Side-chain swaps in a minibinder against proteasome assembly chaperone 3

The starting design is a 91-residue helical minibinder that lays its first and fourth helices against the strands and nearby loops of proteasome assembly chaperone 3 from Chironomidae. All structures and binding effects here are computed, not measured.

Target sequence (possibly just one domain): MPTNNEAFEYLEAFEISGEHTEFVVQKFQNRTLIIITQFNKIGNFYTVKNQVFNDQNALASRSTQIFDIQQKFGPQSIEIEGAVRYLMNFIDTSHEILISLSLKNPEEIEKEILDKIKDVLTKISVLMK

Starting binder: MALRVFDRLLKRLFGIDVEDFERMSDKELKKRLKEIDYSEHDLEDLFEILEELLEEAREELEAQGMTEEDEEKLEGKENMIDNVFEYYGER

Predicted complex (target, then binder):
């Protein structure tokens, strides 16, 4: 029975600053799904496109990444969108990213929490390579 | 493709296990979906994304040699998405 022929899949949960935080990453054919939730639900979705890769501009191989981030679901939040923009620097964005960042306190995101989430995504990025 | 990740996604969005959905009557489904208040959300983009993800999963499974069990699982998820979309689109 072939049980290990799936694309990359990551499912783990951690306690981040006292909050149960689940990480789900699944590669699909044309995009990568990322779900990070602290309350067992999905409160938003964003699509993220890296303009360097999507424009196919070889001259834009500079170190600065420019992301086109569009909210597809959920209430508008400058704080969550900013966190998404920050986190996308730490994962492969050569394909479109579909990400949900569902934090318990979305109006006040502590830097410590965001940095710990970044550390987990950095680990996942290494595992994906 | 890990269809279990997709099942987890549907449960977190709609609070319904795909396995339980297949046993639900229309009345039971509507009762469960009433308890999830998406009344102030525009869900069309979300459902388009869900359908695109499911099609990508289907294409991956076809490339790997899709089994009859895989087809049944995909159809179940398609049916759930369609019924949930119909419920919210007809409100």
């Amino acid at each position: 029975m072939p049980t290990n022929n799936e694309a990359f899949e990551y499912l783990e949960a951690f306690e981040i600053s006292g909050e149960h935080t689940e990480f789900v990453v699944q590669k699909f054919q044309n995009r990568t799904l990322i779900i990070i939730t602290q309350f067992n639900k999905i409160g938003n979705f964003y699509t993220v496109k890296n303009q360097v890769f999507n424009d196919q501009n070889a001259l834009a191989s500079r170190s600065t990444q420019i992301f086109d981030i569009q909210q597809k679901f959920g209430p508008q939040s400058i704080e969550i969108e900013g966190a998404v923009r920050y986190l996308m620097n730490f994962i492969d964005t050569s394909h479109e990213i579909l990400i949900s960042l569902s934090l318990k306190n979305p109006e006040e995101i502590e830097k410590e929490i965001l940095d710990k989430i970044k550390d987990v995504l950095t680990k996942i990025s290494v595992l994906m390579k | 493709m890990a269809l279990r990740v997709f099942d987890r996604l549907l449960k977190r969005l709609f609070g319904i296990d795909v396995e339980d959905f297949e046993r639900m009557s229309d009345k039971e489904l509507k009762k469960r979906l009433k308890e999830i208040d998406y009344s102030e959300h525009d869900l069309e983009d979300l459902f388009e994304i869900l359908e695109e993800l499911l099609e990508e999963a289907r294409e991956e499974l076809e490339a790997q040699g899709m089994t009859e069990e895989d087809e049944e699982k995909l159809e179940g998820k398609e049916n759930m998405i369609d019924n949930v979309f119909e419920y919210y689109g007809e409100r």

Helix 1 runs from the target's Glu9 and Gln26 toward Ile42, while helix 4 stretches from the target's Phe73 to Phe28 and Arg31. Swaps are always in the binder, and each variant is built on and compared with the baseline, meaning the best design so far.

The first variant combines V5M and R12Q. Val5 rests on the target's Glu9, Val24 and Gln26, while Arg12 forms a salt bridge with Glu22 and lies along Asn40, Lys41 and Ile42. Predicted binding deteriorates sharply, and no reliable pose emerges. Methionine may crowd the strands, and glutamine gives up a charge pair, but the two effects cannot be separated.

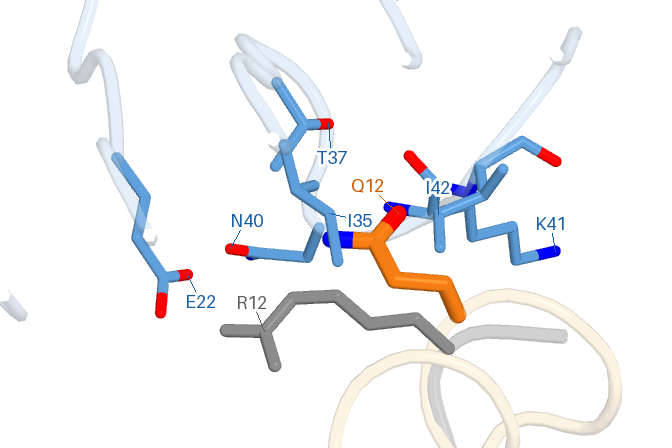
R12Q overlaid on the earlier pose near target Glu22, Asn40 and Ile42, with the old side chain gray, the new one orange and target residues blue. Throughout, dashed lines are the polar contacts of just the one model drawn; the text follows the consensus of the predictions, so the two can differ.

Next come Y38H, L53F and Q64Y. Tyr38 touches the target's Phe73, Leu53 sits among Phe28, Arg31 and Leu98, and Gln64 has no lasting partner. Scoring this trio suggests much poorer binding. The model cannot place the binder with confidence, so all we know is that two existing contacts were altered at once.

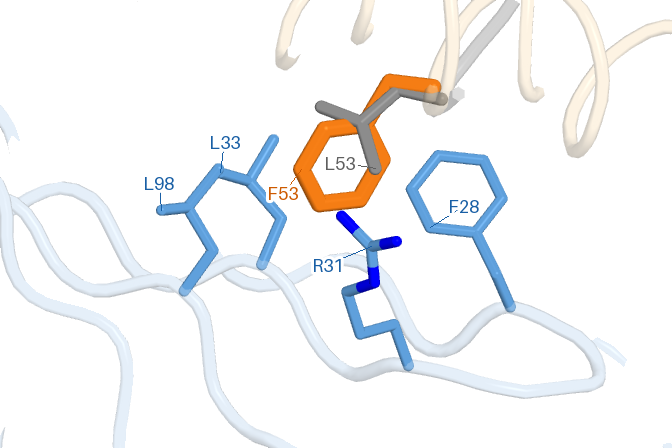
L53F beside target Phe28, Arg31, Leu33 and Leu98.

R4E and I49F alter an arginine that grazes the target's Glu9 and an isoleucine resting on Leu98. This variant looks like a far worse binder in the prediction, again without a dependable pose. Placing an acid near Glu9 could cause repulsion, and the ring could be too bulky.

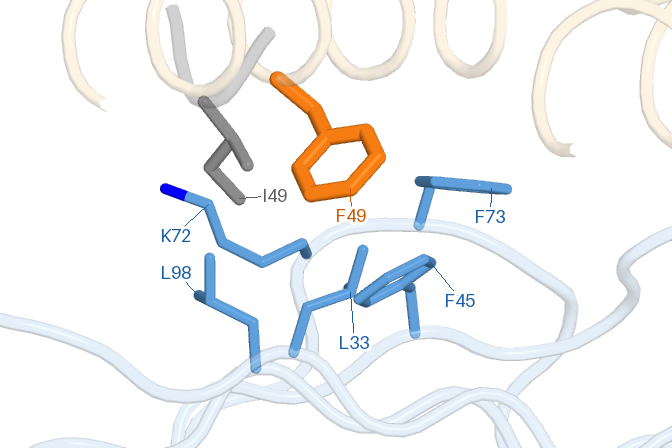
I49F with target Phe45, Phe73 and Leu98.

A2P and E60L involve residues doing little: Ala2 brushes the target's Glu9 and Gln26, and Glu60 holds no consistent contact. Predicted binding improves greatly, and both swaps enter the baseline. Pro2 now meets the target's Phe28, Leu60 meets Ala7, and the binder's Glu48 gains a salt bridge to Lys72. Covering more nonpolar surface is a plausible reason, though neither swap is tested alone.

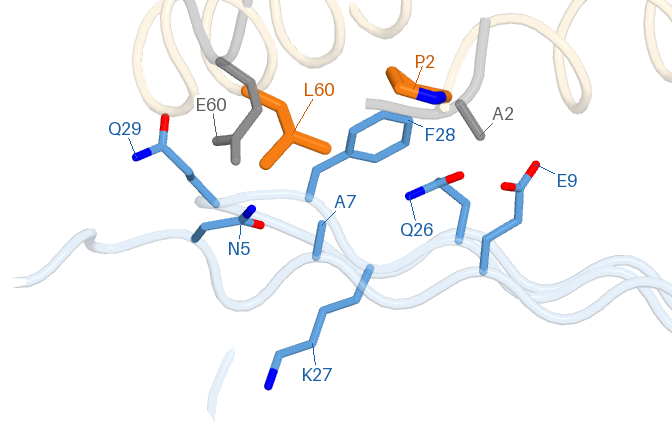
E60L and A2P around target Ala7, Gln26 and Phe28.

L53F returns by itself, replacing a leucine that contacts the target's Leu98 in this baseline. Scoring it suggests poorer binding. The ring reaches Phe28 and Leu33 as well as Leu98, but the binder's Glu56 loses its packing against Asn30. The extra bulk probably nudges helix 4 out of position, so touching more is not necessarily fitting better.

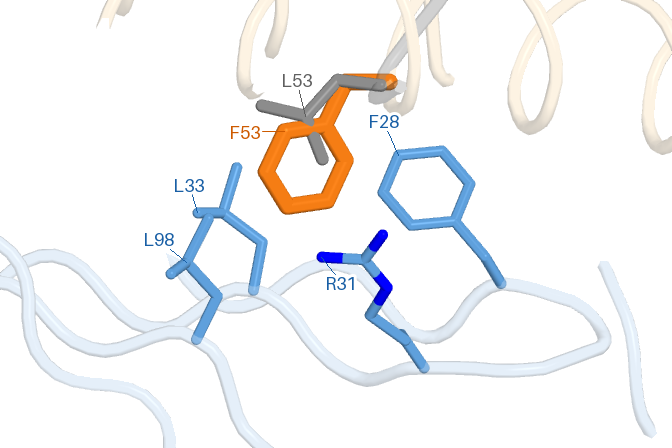
L53F among target Phe28, Leu33 and Leu98.

Another variant carries R8K, L46K and Q64S. Arg8 pairs with the target's Glu22, Leu46 leans on Phe73, and Gln64 skims Ala7. It looks like a worse binder computationally. Lys8 keeps the salt bridge and adds Leu11, while Ser64 has no steady partner. Lys46 still touches Phe73, which gains the binder's Ile49 but loses Tyr38. A charge on this greasy patch is one suspect.

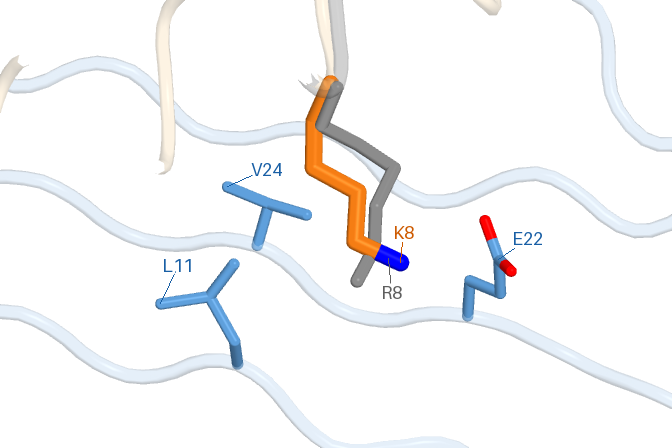
R8K near target Leu11, Glu22 and Val24.

R8Q, L9Y and A63M change the arginine paired with the target's Glu22, the leucine on Ile35 and an alanine just reaching Gln29. Modelled binding deteriorates badly. Gln8 lies on Val24 without a salt bridge, Tyr9 shifts to Ile42 and Phe45, and Met63 settles against Gln29. The binder's Met1 and Glu48 also lose their links to Glu9 and Lys72. The missing charge and the larger ring could both contribute.

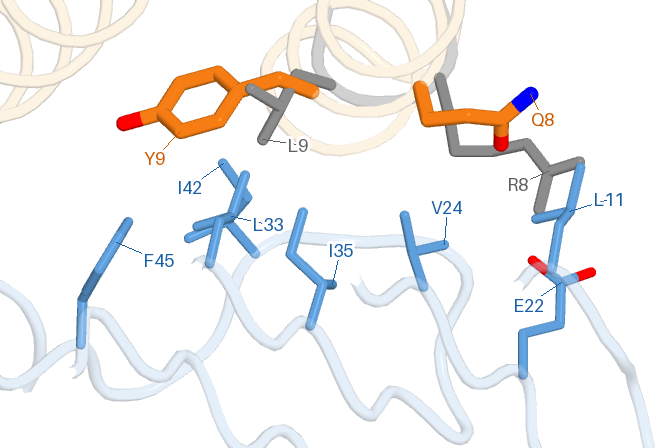
L9Y and R8Q with target Glu22, Val24, Ile35, Ile42 and Phe45.

L13E replaces a leucine lying against the target's Ile42. Scoring this swap suggests much poorer binding. Glu13 stays on Ile42 and even hydrogen bonds to its backbone, but the binder's Arg12 loses that residue, and Glu48 and Glu56 lose polar contacts elsewhere. One hydrogen bond probably cannot repay the cost of stripping water from a carboxylate beside a hydrophobic side chain.

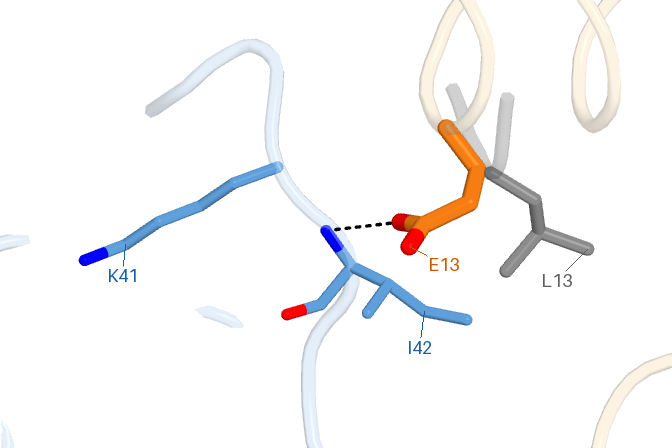
L13E beside target Lys41 and Ile42.

R4N and E56H go in together. Arg4 now has a salt bridge to the target's Glu9, and Glu56 lies along Phe28, Asn30 and Arg31, bonding to the Asn30 backbone and pairing with Arg31. The variant looks like a far worse binder in the model. Asn4 finds no regular partner, and His56 turns up at Glu9 and Gln26, implying a shifted pose. The binder's Glu48, Glu52 and Glu59 lose polar contacts too, so the original charge pairs may help hold the alignment.

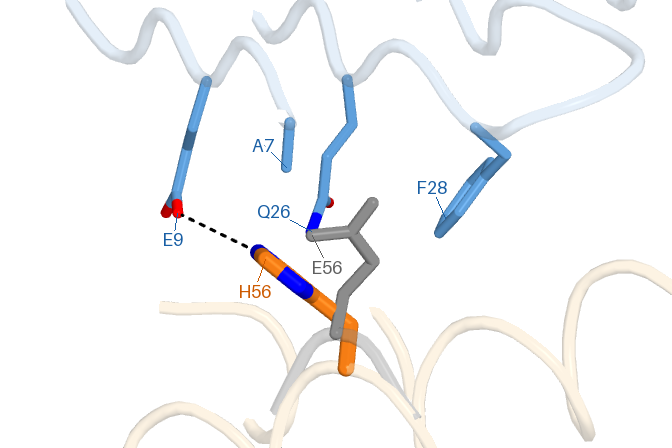
E56H near target Glu9, Gln26 and Phe28, with the old binder overlaid on the new pose.

E48K and E56K reverse the charges of the glutamates paired with the target's Lys72 and Arg31. Predicted binding deteriorates severely, with no trustworthy placement. Both swaps would put positive against positive, so repulsion is the natural inference.

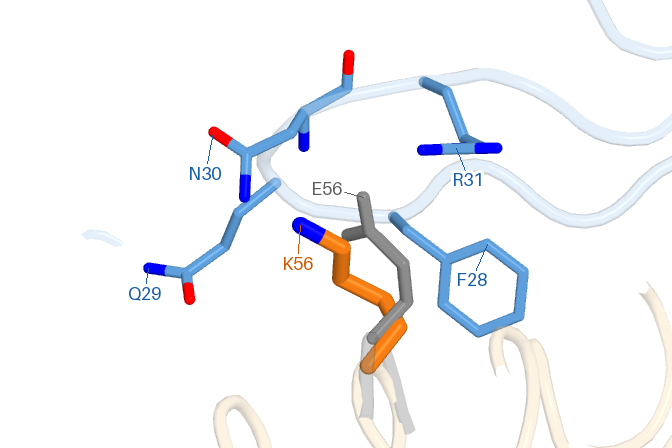
E56K overlaid on the earlier pose beside target Phe28, Asn30 and Arg31.

M1G, L9Y and L13A follow. Met1 hydrogen bonds through its backbone to the target's Glu9, Leu9 touches Ile35, and Leu13 touches Ile42. Scoring the set suggests much poorer binding. Gly1 keeps the backbone bond and Tyr9 spreads across Ile35, Ile42 and Phe45, but Ala13 hardly reaches Ile42, and the binder's Leu53 leaves Leu98. Enlarging one side chain and trimming its neighbor seems to spoil the fit.

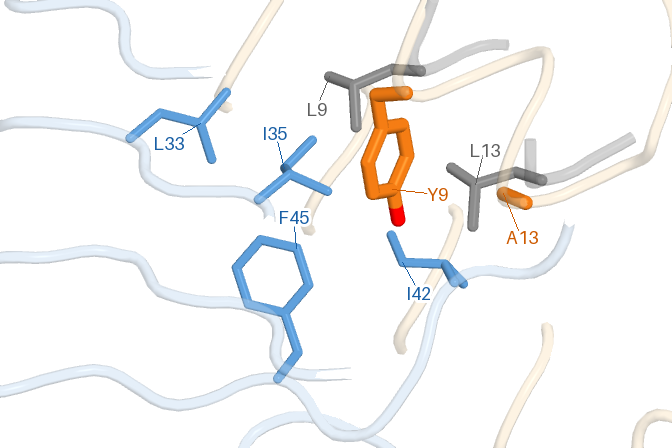
L9Y and L13A with target Ile35, Ile42 and Phe45.

R12L removes the arginine that pairs with the target's Glu22 and rests on Asn40 and Ile42. This variant looks like a better binder in the prediction and becomes the baseline. Leu12 nestles against Thr37, Asn40, Lys41 and Ile42, with a backbone-to-backbone hydrogen bond to Ile42, and the binder's Arg8 gains a hydrogen bond to Asn40. Snug nonpolar packing apparently outweighs the salt bridge, perhaps because Arg8 can already serve Glu22. Lost charge alone is therefore a poor explanation for the earlier V5M and R12Q result.

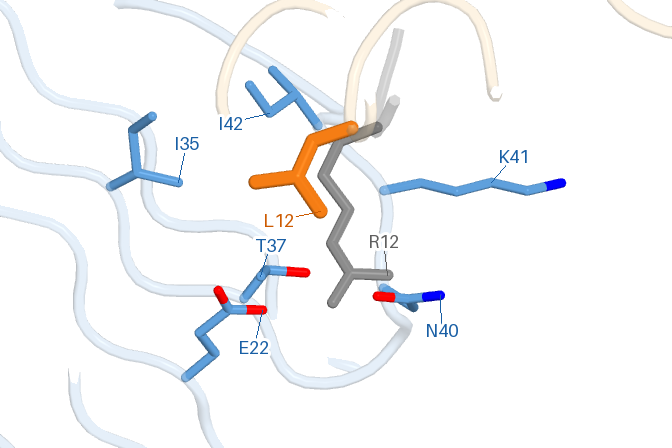
R12L among target Glu22, Thr37, Asn40, Lys41 and Ile42.

Y38H, now on its own, changes the loop tyrosine on the target's Phe73. Computed binding deteriorates. His38 keeps no stable contact, and the binder's Asp42 also comes off Phe73. The smaller, more polar ring likely covers this aromatic residue less well.

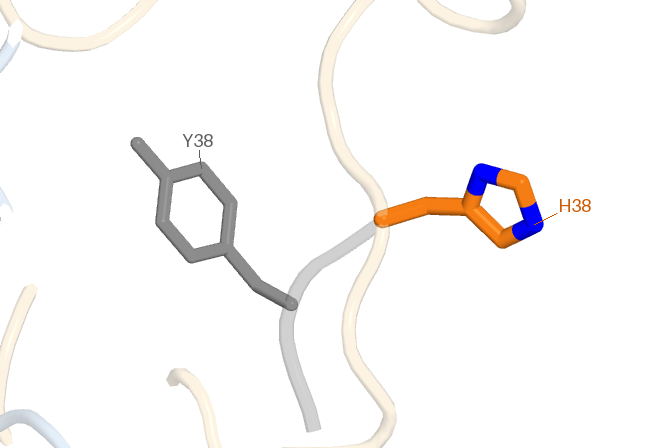
Y38H, with the old binder overlaid on the new pose and no target residue near enough to draw.

P2H, E56D and K77F arrive together. Pro2 currently sits on the target's Gln26, Glu56 engages Phe28, Asn30 and Arg31, and Lys77 in helix 5 has no regular target contact. Scoring them suggests better binding, so all three are carried forward. Asp56 lets go of Asn30 but keeps Phe28 and the Arg31 salt bridge. His2 only brushes Glu9, and Phe77 stays off the interface. The backbones of the binder's Leu3 and Arg4 now hydrogen bond to Glu9, and Arg4 reaches Leu11, although Leu12 loses its backbone bond. A better seated N-terminus may be the reason, but no single swap can take credit.

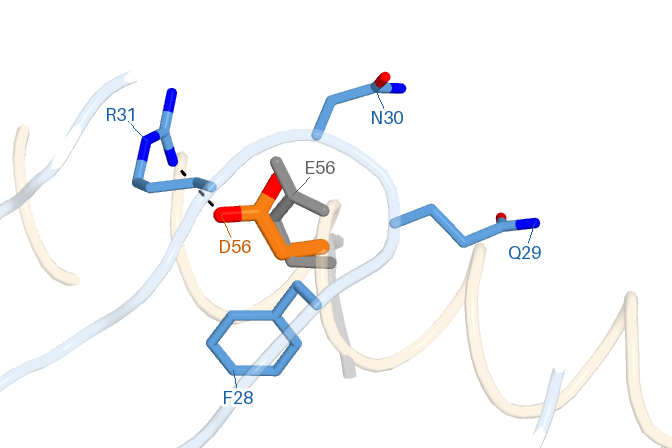
E56D beside target Phe28, Asn30 and Arg31.

D45L, L46H and A63S are next. Asp45 touches the target's Lys72 and Phe73, Leu46 spans Phe45 and Phe73, and Ala63 grazes Gln29. The variant looks like a worse binder in the model. Leu45 and His46 each keep only Phe73, Ser63 still grazes Gln29, and the binder's Tyr38 loses Phe73. As with L46K, a polar residue at 46 may suit this aromatic patch poorly, though both came with other swaps.

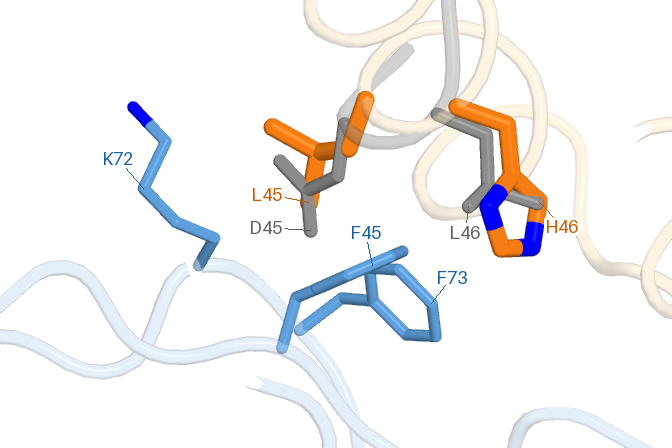
D45L and L46H near target Phe45, Lys72 and Phe73.

D42E lengthens a binder acid that lies against the target's Phe73. Predicted binding remains comparable, and the baseline keeps Asp42. Glu42 makes the same contact, so there seems to be room for the extra methylene but no reward.

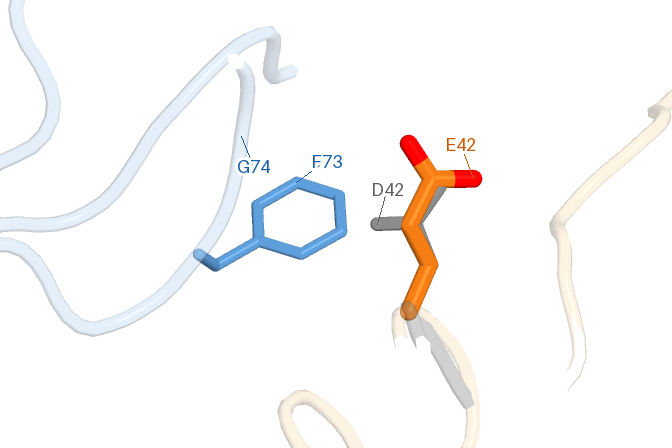
D42E beside target Phe73 and Gly74.

L12I changes the leucine on the target's Thr37, Asn40 and Ile42 to its isomer. Scoring it suggests poorer binding. Ile12 touches Lys41 and Ile42 but misses Thr37 and Asn40. Branching nearer the backbone probably fills this spot less well, so shape matters along with hydrophobicity.

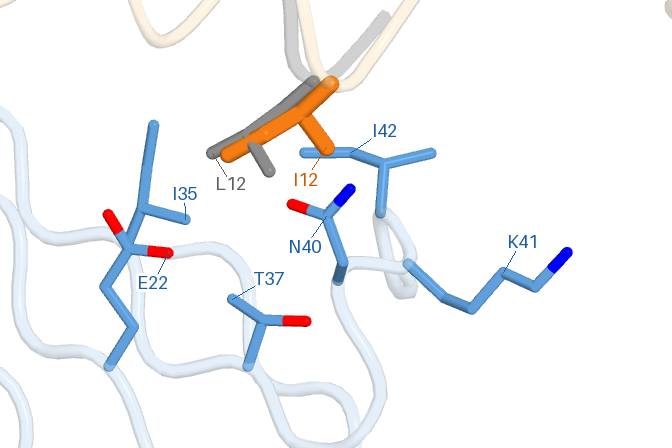
L12I among target Thr37, Asn40, Lys41 and Ile42.

E52D shortens a glutamate that forms a salt bridge with the target's Arg31. The variant looks like neither a better nor a worse binder in the prediction, and Glu52 stays. Asp52 only just reaches Arg31. That bridge appears dispensable, perhaps because the binder's Asp56 also pairs with this arginine.

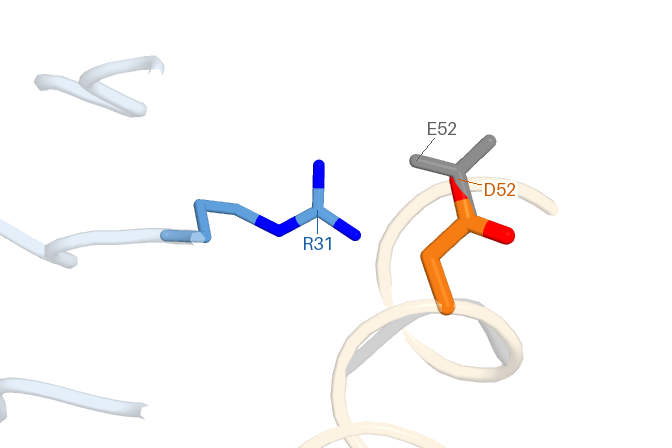
E52D next to target Arg31.

The best design overall carries A2H (by way of proline), R12L, E56D, E60L and K77F. It is predicted to bind far better than the start, with a confidently modelled interface.

Final binder: MHLRVFDRLLKLLFGIDVEDFERMSDKELKKRLKEIDYSEHDLEDLFEILEELLEDARELLEAQGMTEEDEEKLEGFENMIDNVFEYYGER

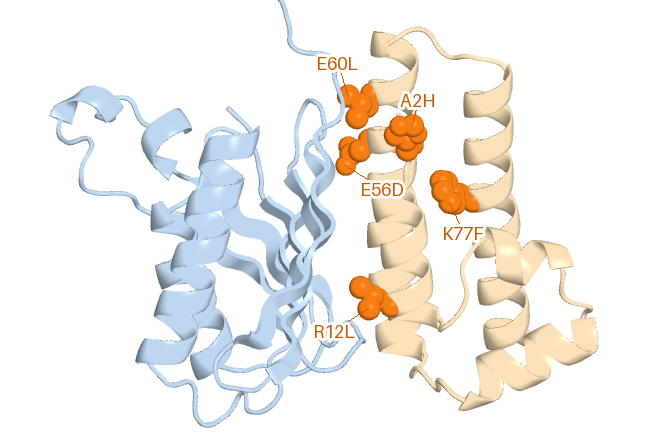
The final complex, with the target pale blue, the binder pale orange and side chains that differ from the start as orange spheres.

For this target, the predictions favor well-fitted hydrophobic side chains flanked by complementary charges. On binder helix 1, that means Val5 over the target's Val24, Leu9 on Ile35, Leu12 between Thr37 and Ile42, and Leu13 on Ile42. Binder Tyr38, Leu46 and Ile49 cover the target's Phe73 and Phe45, while Leu53 and Leu60 cover the surface around Leu98, Phe28 and Ala7. The preferred designs also keep binder Arg4 and Arg8 facing the target's Glu9 and Glu22, N-terminal backbone bonds to Glu9, and an acid at 56 facing Arg31, though this evidence comes from combined swaps. Either acid is tolerated at binder positions 42 and 52.

The clearest things to avoid, by the single-swap predictions, are isoleucine at binder position 12, glutamate at 13, histidine at 38 and phenylalanine at 53. Combined swaps also caution against tyrosine at 9, polar residues at 46, and positive charges facing the target's Arg31 and Lys72.